# Refining a minibinder against a Treponema PIN domain protein

The target is a PIN domain-containing protein from Treponema: MAVIAICDANILIDYSKSDKSIIKKISEYYEQVCVPDIILQEVGVISDEEAKGLGITIVETPLELEEVPSLSYQDRTCLYYVKQNKWECLTNDVALRKHCEAAGGTVVWGLQMLLKLVEADLITVTHAEKVARKINQVNPEINDKILQDFLDKLSRNF

The starting binder is an 81-residue helical miniprotein: NNLSSEELKEIPKRFVELFPKMSDEEIEELMKEFVKLFKESFGIDQLRKLARYFLKAMLASGKSSSKQIEIVMDAFSKGLQ

Modelled complex:
Amino acid sequence: MAVIAICDANILIDYSKSDKSIIKKISEYYEQVCVPDIILQEVGVISDEEAKGLGITIVETPLELEEVPSLSYQDRTCLYYVKQNKWECLTNDVALRKHCEAAGGTVVWGLQMLLKLVEADLITVTHAEKVARKINQVNPEINDKILQDFLDKLSRNF
Amino acid sequence: NNLSSEELKEIPKRFVELFPKMSDEEIEELMKEFVKLFKESFGIDQLRKLARYFLKAMLASGKSSSKQIEIVMDAFSKGLQ
Repeated sequence: MAVIAICDANILIDYSKSDKSIIKKISEYYEQVCVPDIILQEVGVISDEEAKGLGITIVETPLELEEVPSLSYQDRTCLYYVKQNKWECLTNDVALRKHCEAAGGTVVWGLQMLLKLVEADLITVTHAEKVARKINQVNPEINDKILQDFLDKLSRNF
Repeated sequence: NNLSSEELKEIPKRFVELFPKMSDEEIEELMKEFVKLFKESFGIDQLRKLARYFLKAMLASGKSSSKQIEIVMDAFSKGLQ
């Protein structure tokens, strides 16, 4: 648990729309959960004060980022911190995952984060299932196949 | 050829007021040319300070879209290379 995480906007949006208490649990799971100020602005529905109350550390956006055509400036900020500080990246974005893993970084998918929280006894299996089903309802990219694969893993391992 | 911190803080405010009247493509072209000319006139250290104030102003305004912020920061990052 002595790992620092950086979280992209879509992860925060999904948990904001399903259950904000999960964000607080993620901040308890990691030594620190960091979100660049530019990414928090992209989220749009979490104020700086609310983010701090959920355990998020707001970090400054770097001014000099490597050019990566497939990534937004916001996503390149996540890649920067993975490369420079070896932070773990929480993202569902395939392009960001590819670049982070190519740099030797660890990437955690949003629903897989729920599995880690259950394993750590920070949330229950029932709580994780409820949140995952809600994310499936509000995020088209988290489709029924992705949800079912998650539920199968949850049932098999807990 | 150094602007004061007060002068550097004022420049982004004027740009942020213009952005709602502009398309994303217009903002991109404006910022690319402005960053180039500013760097030529004042140097990279002044440009770095300006970039930080630009981001702070856009975040504080509450009226800049994430796409507009991306466009502006990309222009500064290229100029700082």

On the target, the site combines a helical patch (D37, I38, Q41, E42), a loop running from E60 to E67, and a stretch holding S72, Y73, Q74 and R76. It mixes acidic side chains with hydrophobic ones. The binder meets it with helices 3 and 4, the loop between them and its C-terminal residue.

All complexes here are models, and all binding outcomes are predicted from them rather than measured. Each variant is built on and compared with the baseline, the best design so far. Replacements always refer to the binder.

## S64I/S66P

Binder S64, in the loop before helix 4, makes a backbone hydrogen bond to target Q41. S66, at the start of that helix, rests against target E42 and makes a backbone hydrogen bond to target Q74.

The model predicts greatly impaired binding for S64I/S66P. Neither new residue keeps a stable contact, and binder L59, I69 and S77 lose touch with target D37, Q41 and Y73, respectively. A bulky, branched isoleucine may distort the loop, though the two replacements cannot be separated here. The starting design remains the baseline.

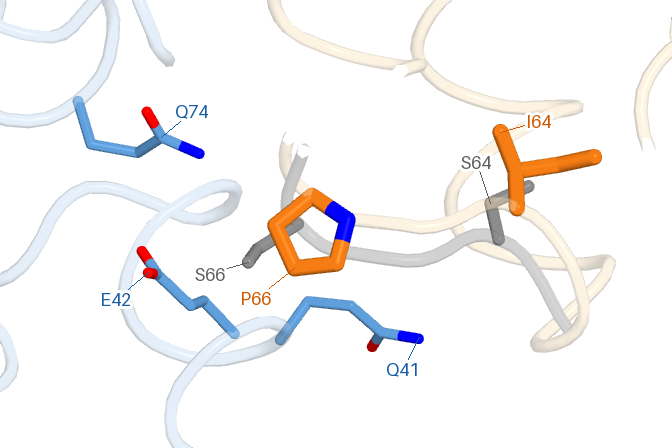
S64I and S66P near target Q41, E42 and Q74, with old side chains in gray, new ones in orange and target residues in blue. Each close-up shows one of several predicted models, with close polar atoms joined by dashes; some don't hold up in repeat predictions, and the text doesn't count them.

## S66N/D74Q/Q81V

Binder S66 contacts target E42 and Q74, binder D74 forms a salt bridge with target R76, and the terminal Q81 hydrogen-bonds to the backbone of target L65.

Here the prediction is that binding goes down. The binder shifts: N66 moves to target S72, binder Q74 only grazes target L65 and E67, and V81 makes no lasting contact. Binder L55 and I69 now reach target Y73, but R48 loses its salt bridge to target E64, and L59 leaves target D37 and Q41. Lost charge pairs probably contribute, as may binder E70 ending up near the like-charged target E67. The baseline stays.

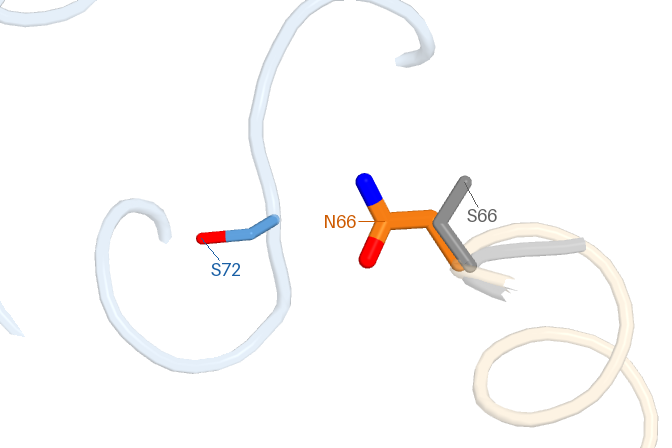
S66N beside target S72, with the old binder laid onto the new pose.

## L59N/M73L/L80F

Binder L59, on helix 3, lies against target D37 and Q41. On helix 4, M73 touches target Y73, and L80 covers target L63 and E64.

The predicted consequence for complex formation is a large loss. The model cannot place this variant reliably, so its contacts are unknown. Asparagine removes nonpolar surface, while the other replacements reshape it, and any of these could spoil the fit. None is kept.

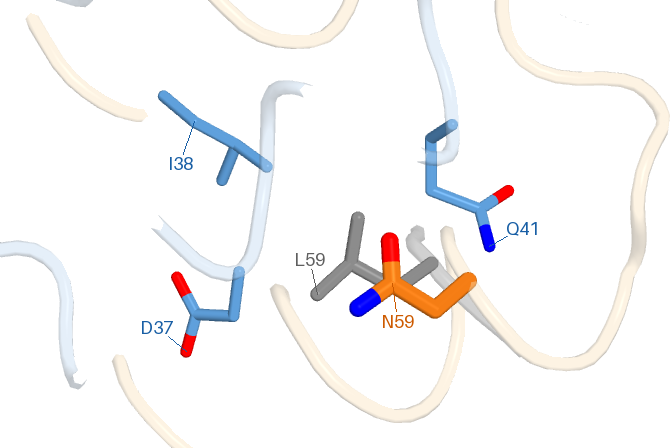
L59N near target D37, I38 and Q41.

## R52N/E70L

Binder R52, on helix 3, forms a salt bridge with target E60, hydrogen-bonds to the backbone of target T61 and leans on target L63. E70, on helix 4, sits against target S72 and Y73.

Predicted affinity is much lower than the baseline's, and no dependable binding arrangement emerges. Asparagine lacks the reach and charge that suit arginine to this acidic loop, although E70L may share the blame. Both are dropped.

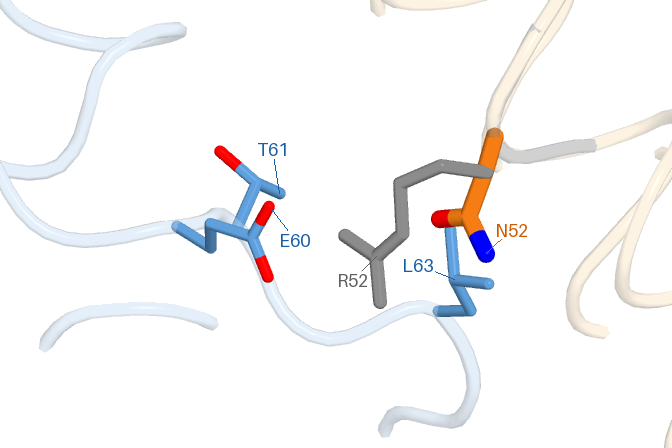
R52N near target E60, T61 and L63, with the variant laid onto the earlier design's pose.

## L55V/M73Q

Binder L55, on helix 3, touches target T61, while M73 lies against the ring of target Y73.

Computed affinity turns out far lower, and the binder's position becomes uncertain. Valine is shorter than leucine and glutamine is more polar than methionine, so the pair plausibly weakens the hydrophobic middle of the interface. The baseline is unchanged.

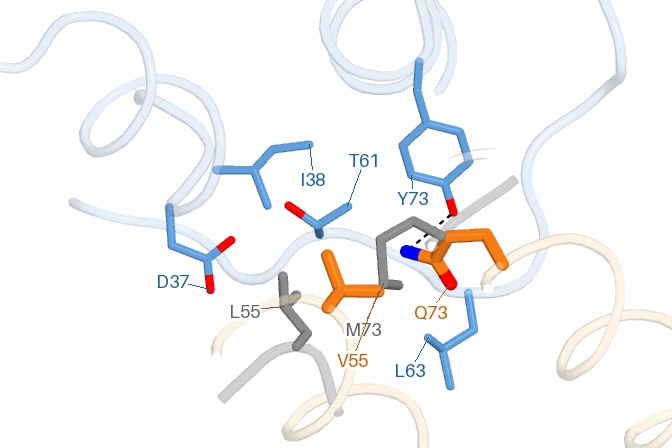
M73Q and L55V with target D37, I38, T61, L63 and Y73.

## S66Y/L80K

These positions lie at opposite ends of helix 4: S66 by target E42 and Q74, and L80 over target L63 and E64.

After S66Y/L80K, the binder is expected to lose much of its affinity. No trustworthy complex is available to show why. Tyrosine may crowd a spot that held a small residue, and lysine may cover target L63 poorly despite the acid next door. Neither is carried forward.

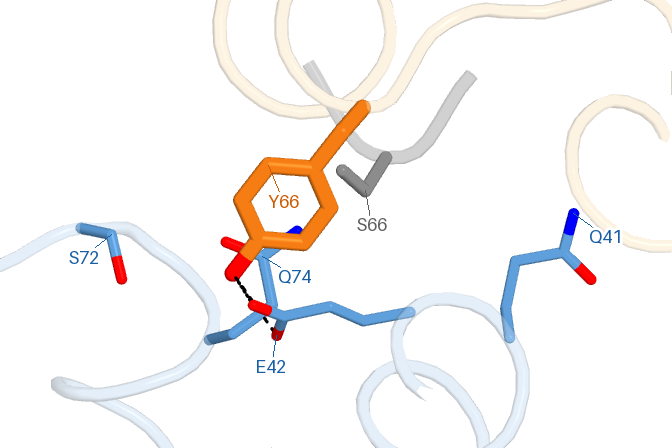
S66Y among target Q41, E42, S72 and Q74.

## R52A/M73K

Binder R52 engages target E60, T61 and L63, and M73 provides a nonpolar partner for target Y73.

The model returns severely impaired binding, with no convincing placement. Alanine cannot reproduce arginine's polar bonds, and lysine brings a charge to a hydrophobic contact. Either could account for the loss, and the baseline stands.

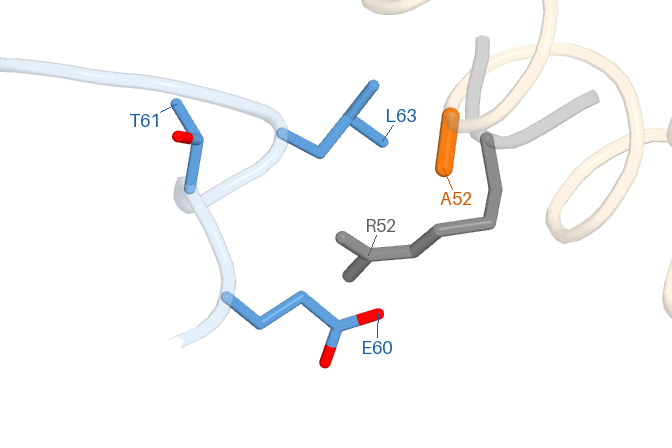
R52A near target E60, T61 and L63.

## L55H/L80V/Q81L

Binder L55 meets target T61, L80 meets target L63 and E64, and Q81 bonds to the backbone of target L65. All thus face the same target loop.

The prediction for this variant is that binding falls sharply, and its placement is unresolved. A polar ring at 55, a shorter side chain at 80 and a nonpolar one at 81 may together loosen the hold on that loop. The variant is set aside.

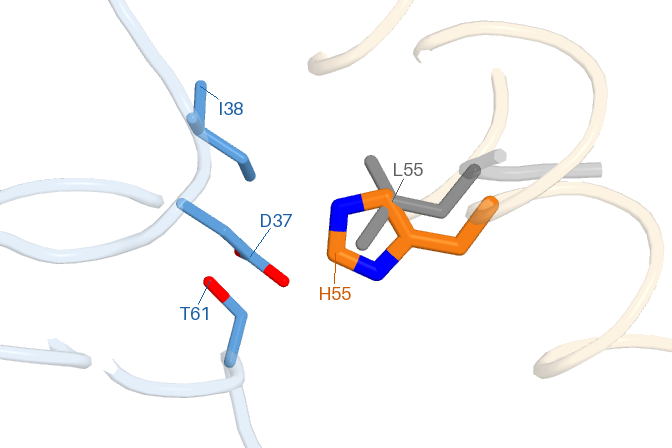
L55H near target D37, I38 and T61.

## D74E/L80F

On helix 4, D74 pairs with target R76, and L80 rests on target L63 and E64.

The modelled effect on complex formation is a loss. Binder E74 keeps the salt bridge and also touches target Y73, while F80 keeps leucine's partners. However, binder S77, which lies between them, loses both its hydrogen bond to the backbone of target L65 and its contact with target Y73. The larger side chains may hold this part of the helix away from the target, so even conservative replacements can cost a neighbor its contacts. The baseline stays.

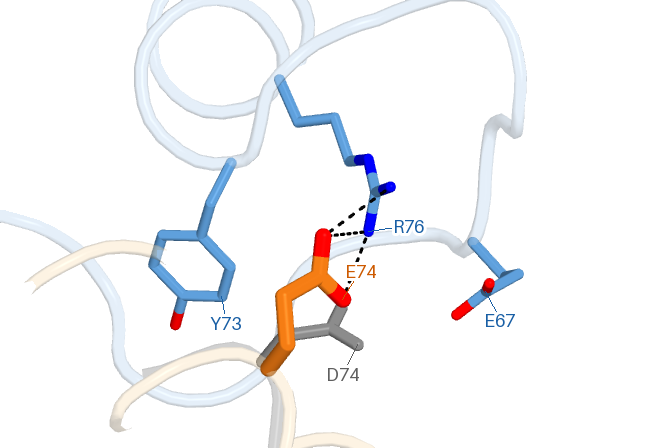
D74E with target E67, Y73 and R76.

## S66P/E70N

Binder S66 touches target E42 and makes a backbone hydrogen bond to target Q74. One turn along, E70 lies against target S72 and Y73.

Predicted affinity is higher than the baseline's. P66 keeps serine's contacts, and N70 keeps glutamate's while adding a hydrogen bond to the backbone of target Y73. That bond may help, as may removing a negative charge near an acidic surface. Proline often suits the start of a helix, and its tolerance here points to S64I, or the combination, as the problem in S64I/S66P. S66P/E70N becomes the baseline.

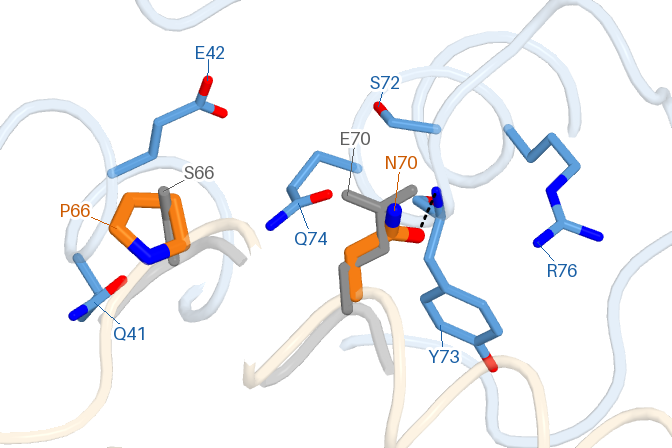
E70N and S66P with target Q41, E42, S72, Y73, Q74 and R76.

## R52H/L80E

In this baseline, binder R52 hydrogen-bonds to the backbone of target T61 and touches target L63. L80 still covers target L63 and E64.

Computed affinity comes out far lower, without a reliable model of the complex. Histidine is shorter than arginine and mostly uncharged, and glutamate at 80 would bring a negative charge beside target E64. Both are plausible liabilities, and neither is kept.

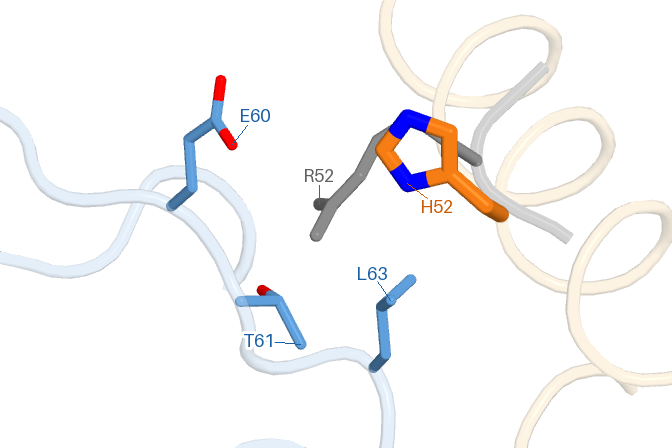
R52H near target E60, T61 and L63.

## L59K/N70M/Q81N

Binder L59 lies against target D37 and Q41. N70 touches target S72 and bonds to the backbone of target Y73, and Q81 bonds to the backbone of target L65.

With these replacements, the binder is expected to show a large drop in affinity, and the model finds no clear way to seat it. Methionine cannot make asparagine's hydrogen bond, the shorter N81 may fall short of its partner, and lysine may fit less snugly than leucine. The baseline is retained.

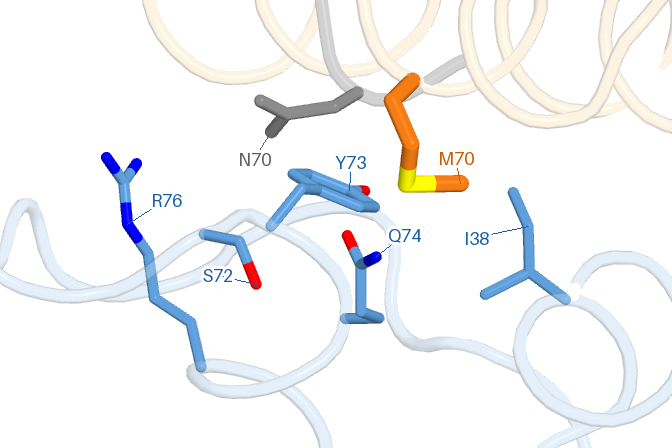
N70M among target I38, S72, Y73, Q74 and R76.

## A51V/I69L/D74E

Binder A51, on helix 3, touches target L63. On helix 4, I69 fits against target I38 and Q41, and D74 pairs with target R76.

The model predicts strongly impaired binding. Each new residue keeps its predecessor's partners, but binder N70 loses target S72, K78 loses target E67, and S77 loses its bond to the backbone of target L65. Small changes in bulk and shape appear to unsettle helix 4. Both variants containing D74E lose that S77 bond, which casts suspicion on the longer acid without isolating it. All three replacements are dropped.

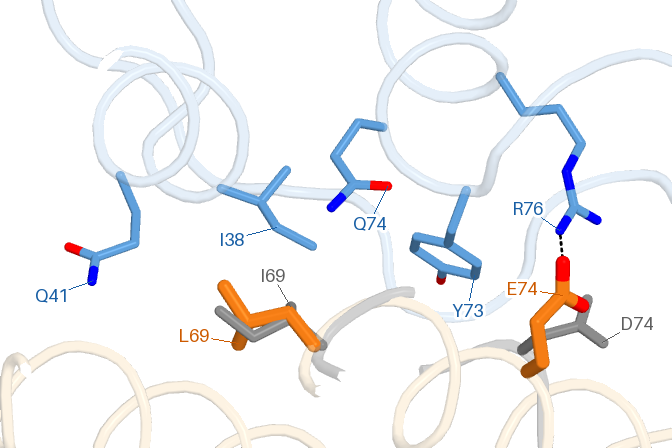
I69L and D74E with target I38, Q41, Y73, Q74 and R76.

## K13E/S65T/N70S

Binder K13, on helix 1, and S65, in the loop before helix 4, have no persistent target contacts. N70 touches target S72 and Y73 and bonds to the latter's backbone.

This time the prediction is that binding goes up. S70 preserves the hydrogen bond without asparagine's other contacts, while E13 and T65 remain unengaged. Serine may supply the bond with less crowding, but the contacts alone do not explain the gain, and the other replacements could act indirectly. All three enter the baseline.

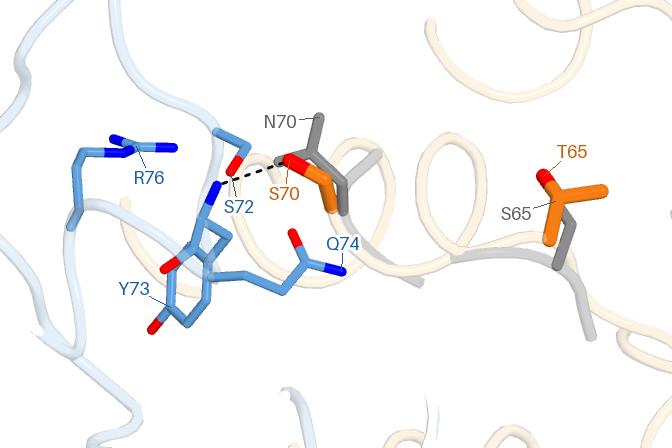
N70S and S65T with target S72, Y73, Q74 and R76.

## P20S/E40K/K78R

Binder P20, on helix 1, and E40, on helix 2, lie outside the interface. K78, on helix 4, touches target E67.

The predicted consequence for complex formation is essentially no difference. R78 keeps the contact and adds a salt bridge with target E67, while S20 and K40 stay clear of the target. A charge pair exposed to water often contributes little, which may be the case here. The baseline stays.

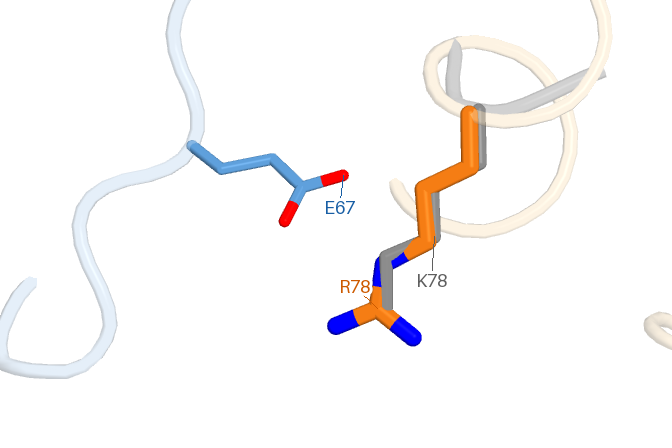
K78R beside target E67.

## K9E/S41E

Neither binder K9, on helix 1, nor binder S41, on helix 2, makes a regular contact with the target.

Predicted affinity is similar to the baseline's. The new glutamates do not engage the target either, so the added negative charge is probably too remote to matter. They are not carried forward.

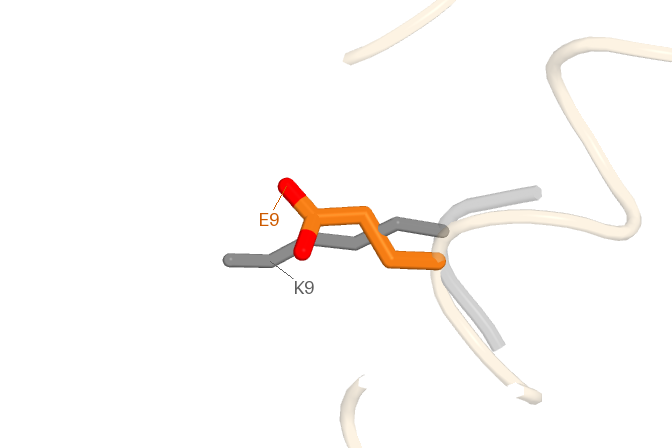
K9E, with no target residue close enough to be drawn.

## P66L/I69V/L80Q

Along helix 4, P66 contacts target E42 and Q74, I69 contacts target I38 and Q41, and L80 contacts target L63 and E64.

Modelled affinity turns out much lower, and the binder has no well-defined position. Leucine adds bulk at the start of the helix, valine trims a hydrophobic contact and glutamine makes another polar, so the helix may lose its fit at both ends. The baseline holds.

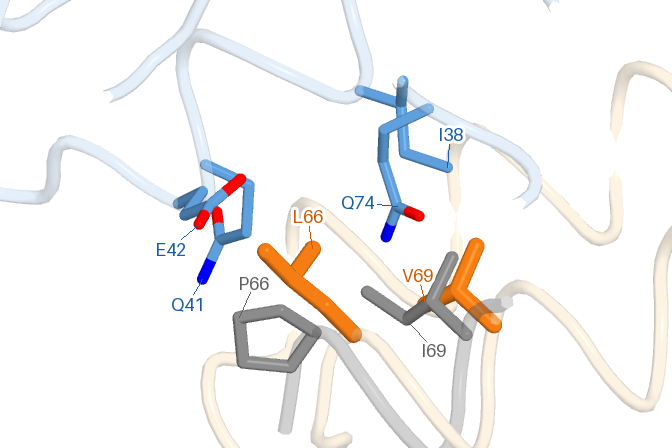
P66L and I69V with target I38, Q41, E42 and Q74.

## F15Y/S41E/S70N

Binder F15, on helix 1, and S41, on helix 2, are outside the interface. S70 hydrogen-bonds to the backbone of target Y73.

After these replacements, the binder is expected to lose affinity relative to the baseline. N70 keeps the bond and again touches target S72 and Y73, while binder Y15 and E41 make no stable contact. More contact is therefore not necessarily better. Since S41E was tolerated alongside K9E, the result fits a preference for serine at 70, though F15Y could instead disturb the binder's fold. The variant is not kept.

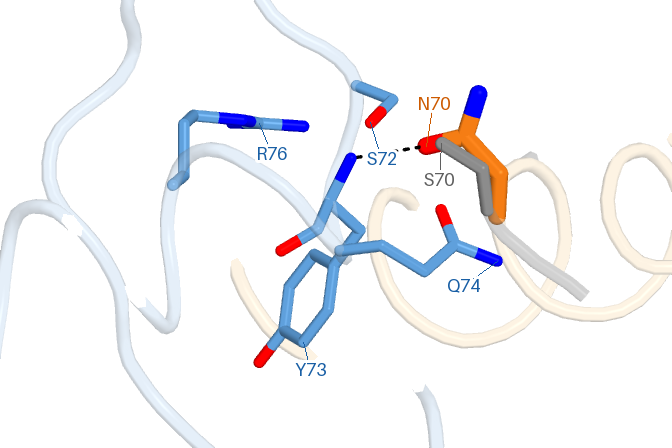
S70N with target S72, Y73, Q74 and R76.

## L8M/R14I

Binder L8 and R14 both lie on helix 1, with no sustained target contact.

The model predicts essentially unaltered binding. M8 and I14 also stay out of the interface, which probably explains why they matter so little. The baseline is unchanged.

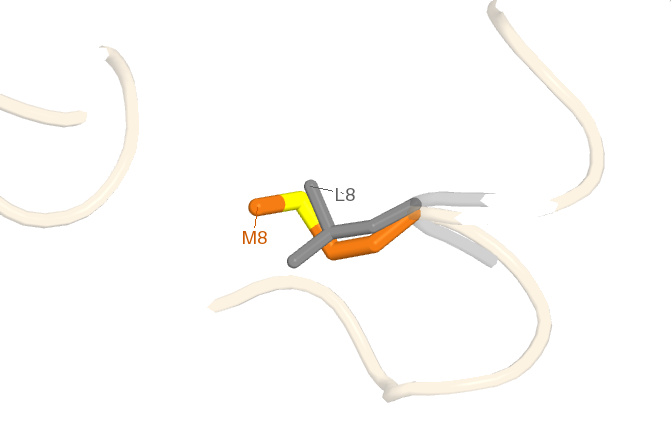
L8M, with no target residue near enough to be shown.

## The final design

The best design is the baseline reached with K13E/S65T/N70S: NNLSSEELKEIPERFVELFPKMSDEEIEELMKEFVKLFKESFGIDQLRKLARYFLKAMLASGKSTPKQISIVMDAFSKGLQ

It differs from the start by K13E/S65T/S66P/E70S. Its predicted binding is far better, and its interface is modelled with confidence. Most original contacts persist, S70 bonds to the backbone of target Y73, and L55 also reaches target I38.

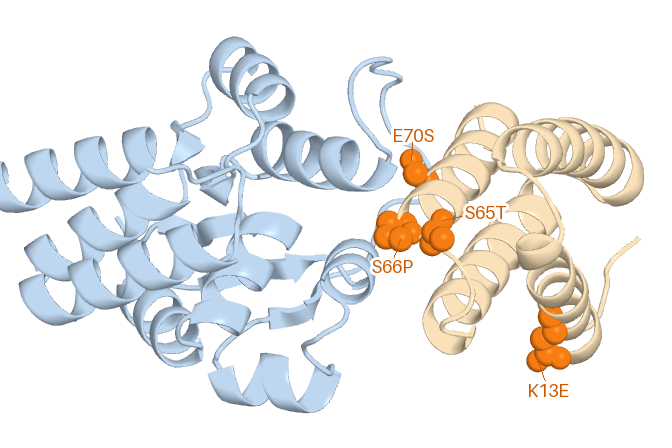
The final complex, with the target in pale blue, the binder in pale orange and side chains that differ from the start as orange spheres.

## What this target wants

The predictions favor a closely fitted hydrophobic center: binder A51 and L80 against target L63, L55 and I69 against target I38, L59 against target D37 and Q41, and M73 against target Y73. Every variant that altered one of these was predicted to bind worse, although each carried several replacements, so individual requirements remain inferences.

Around that center, the models favor arginines at binder 48 and 52 facing target E64 and E60, and aspartate at binder 74 facing target R76. They also favor retaining the hydrogen bonds from binder S64 to target Q41 and from binder S77 and Q81 to the backbone of target L65. At the start of helix 4, the favored combination is proline at 66 with a small, neutral side chain at 70, probably serine, that can bond to the backbone of target Y73.

The predictions argue against polar or resized side chains in the center, shortening R52, bulk at binder 64 or 66, and lengthening D74. An extra salt bridge at binder 78 brings no evident computed benefit, and most replacements tried on helices 1 and 2 appear to matter little.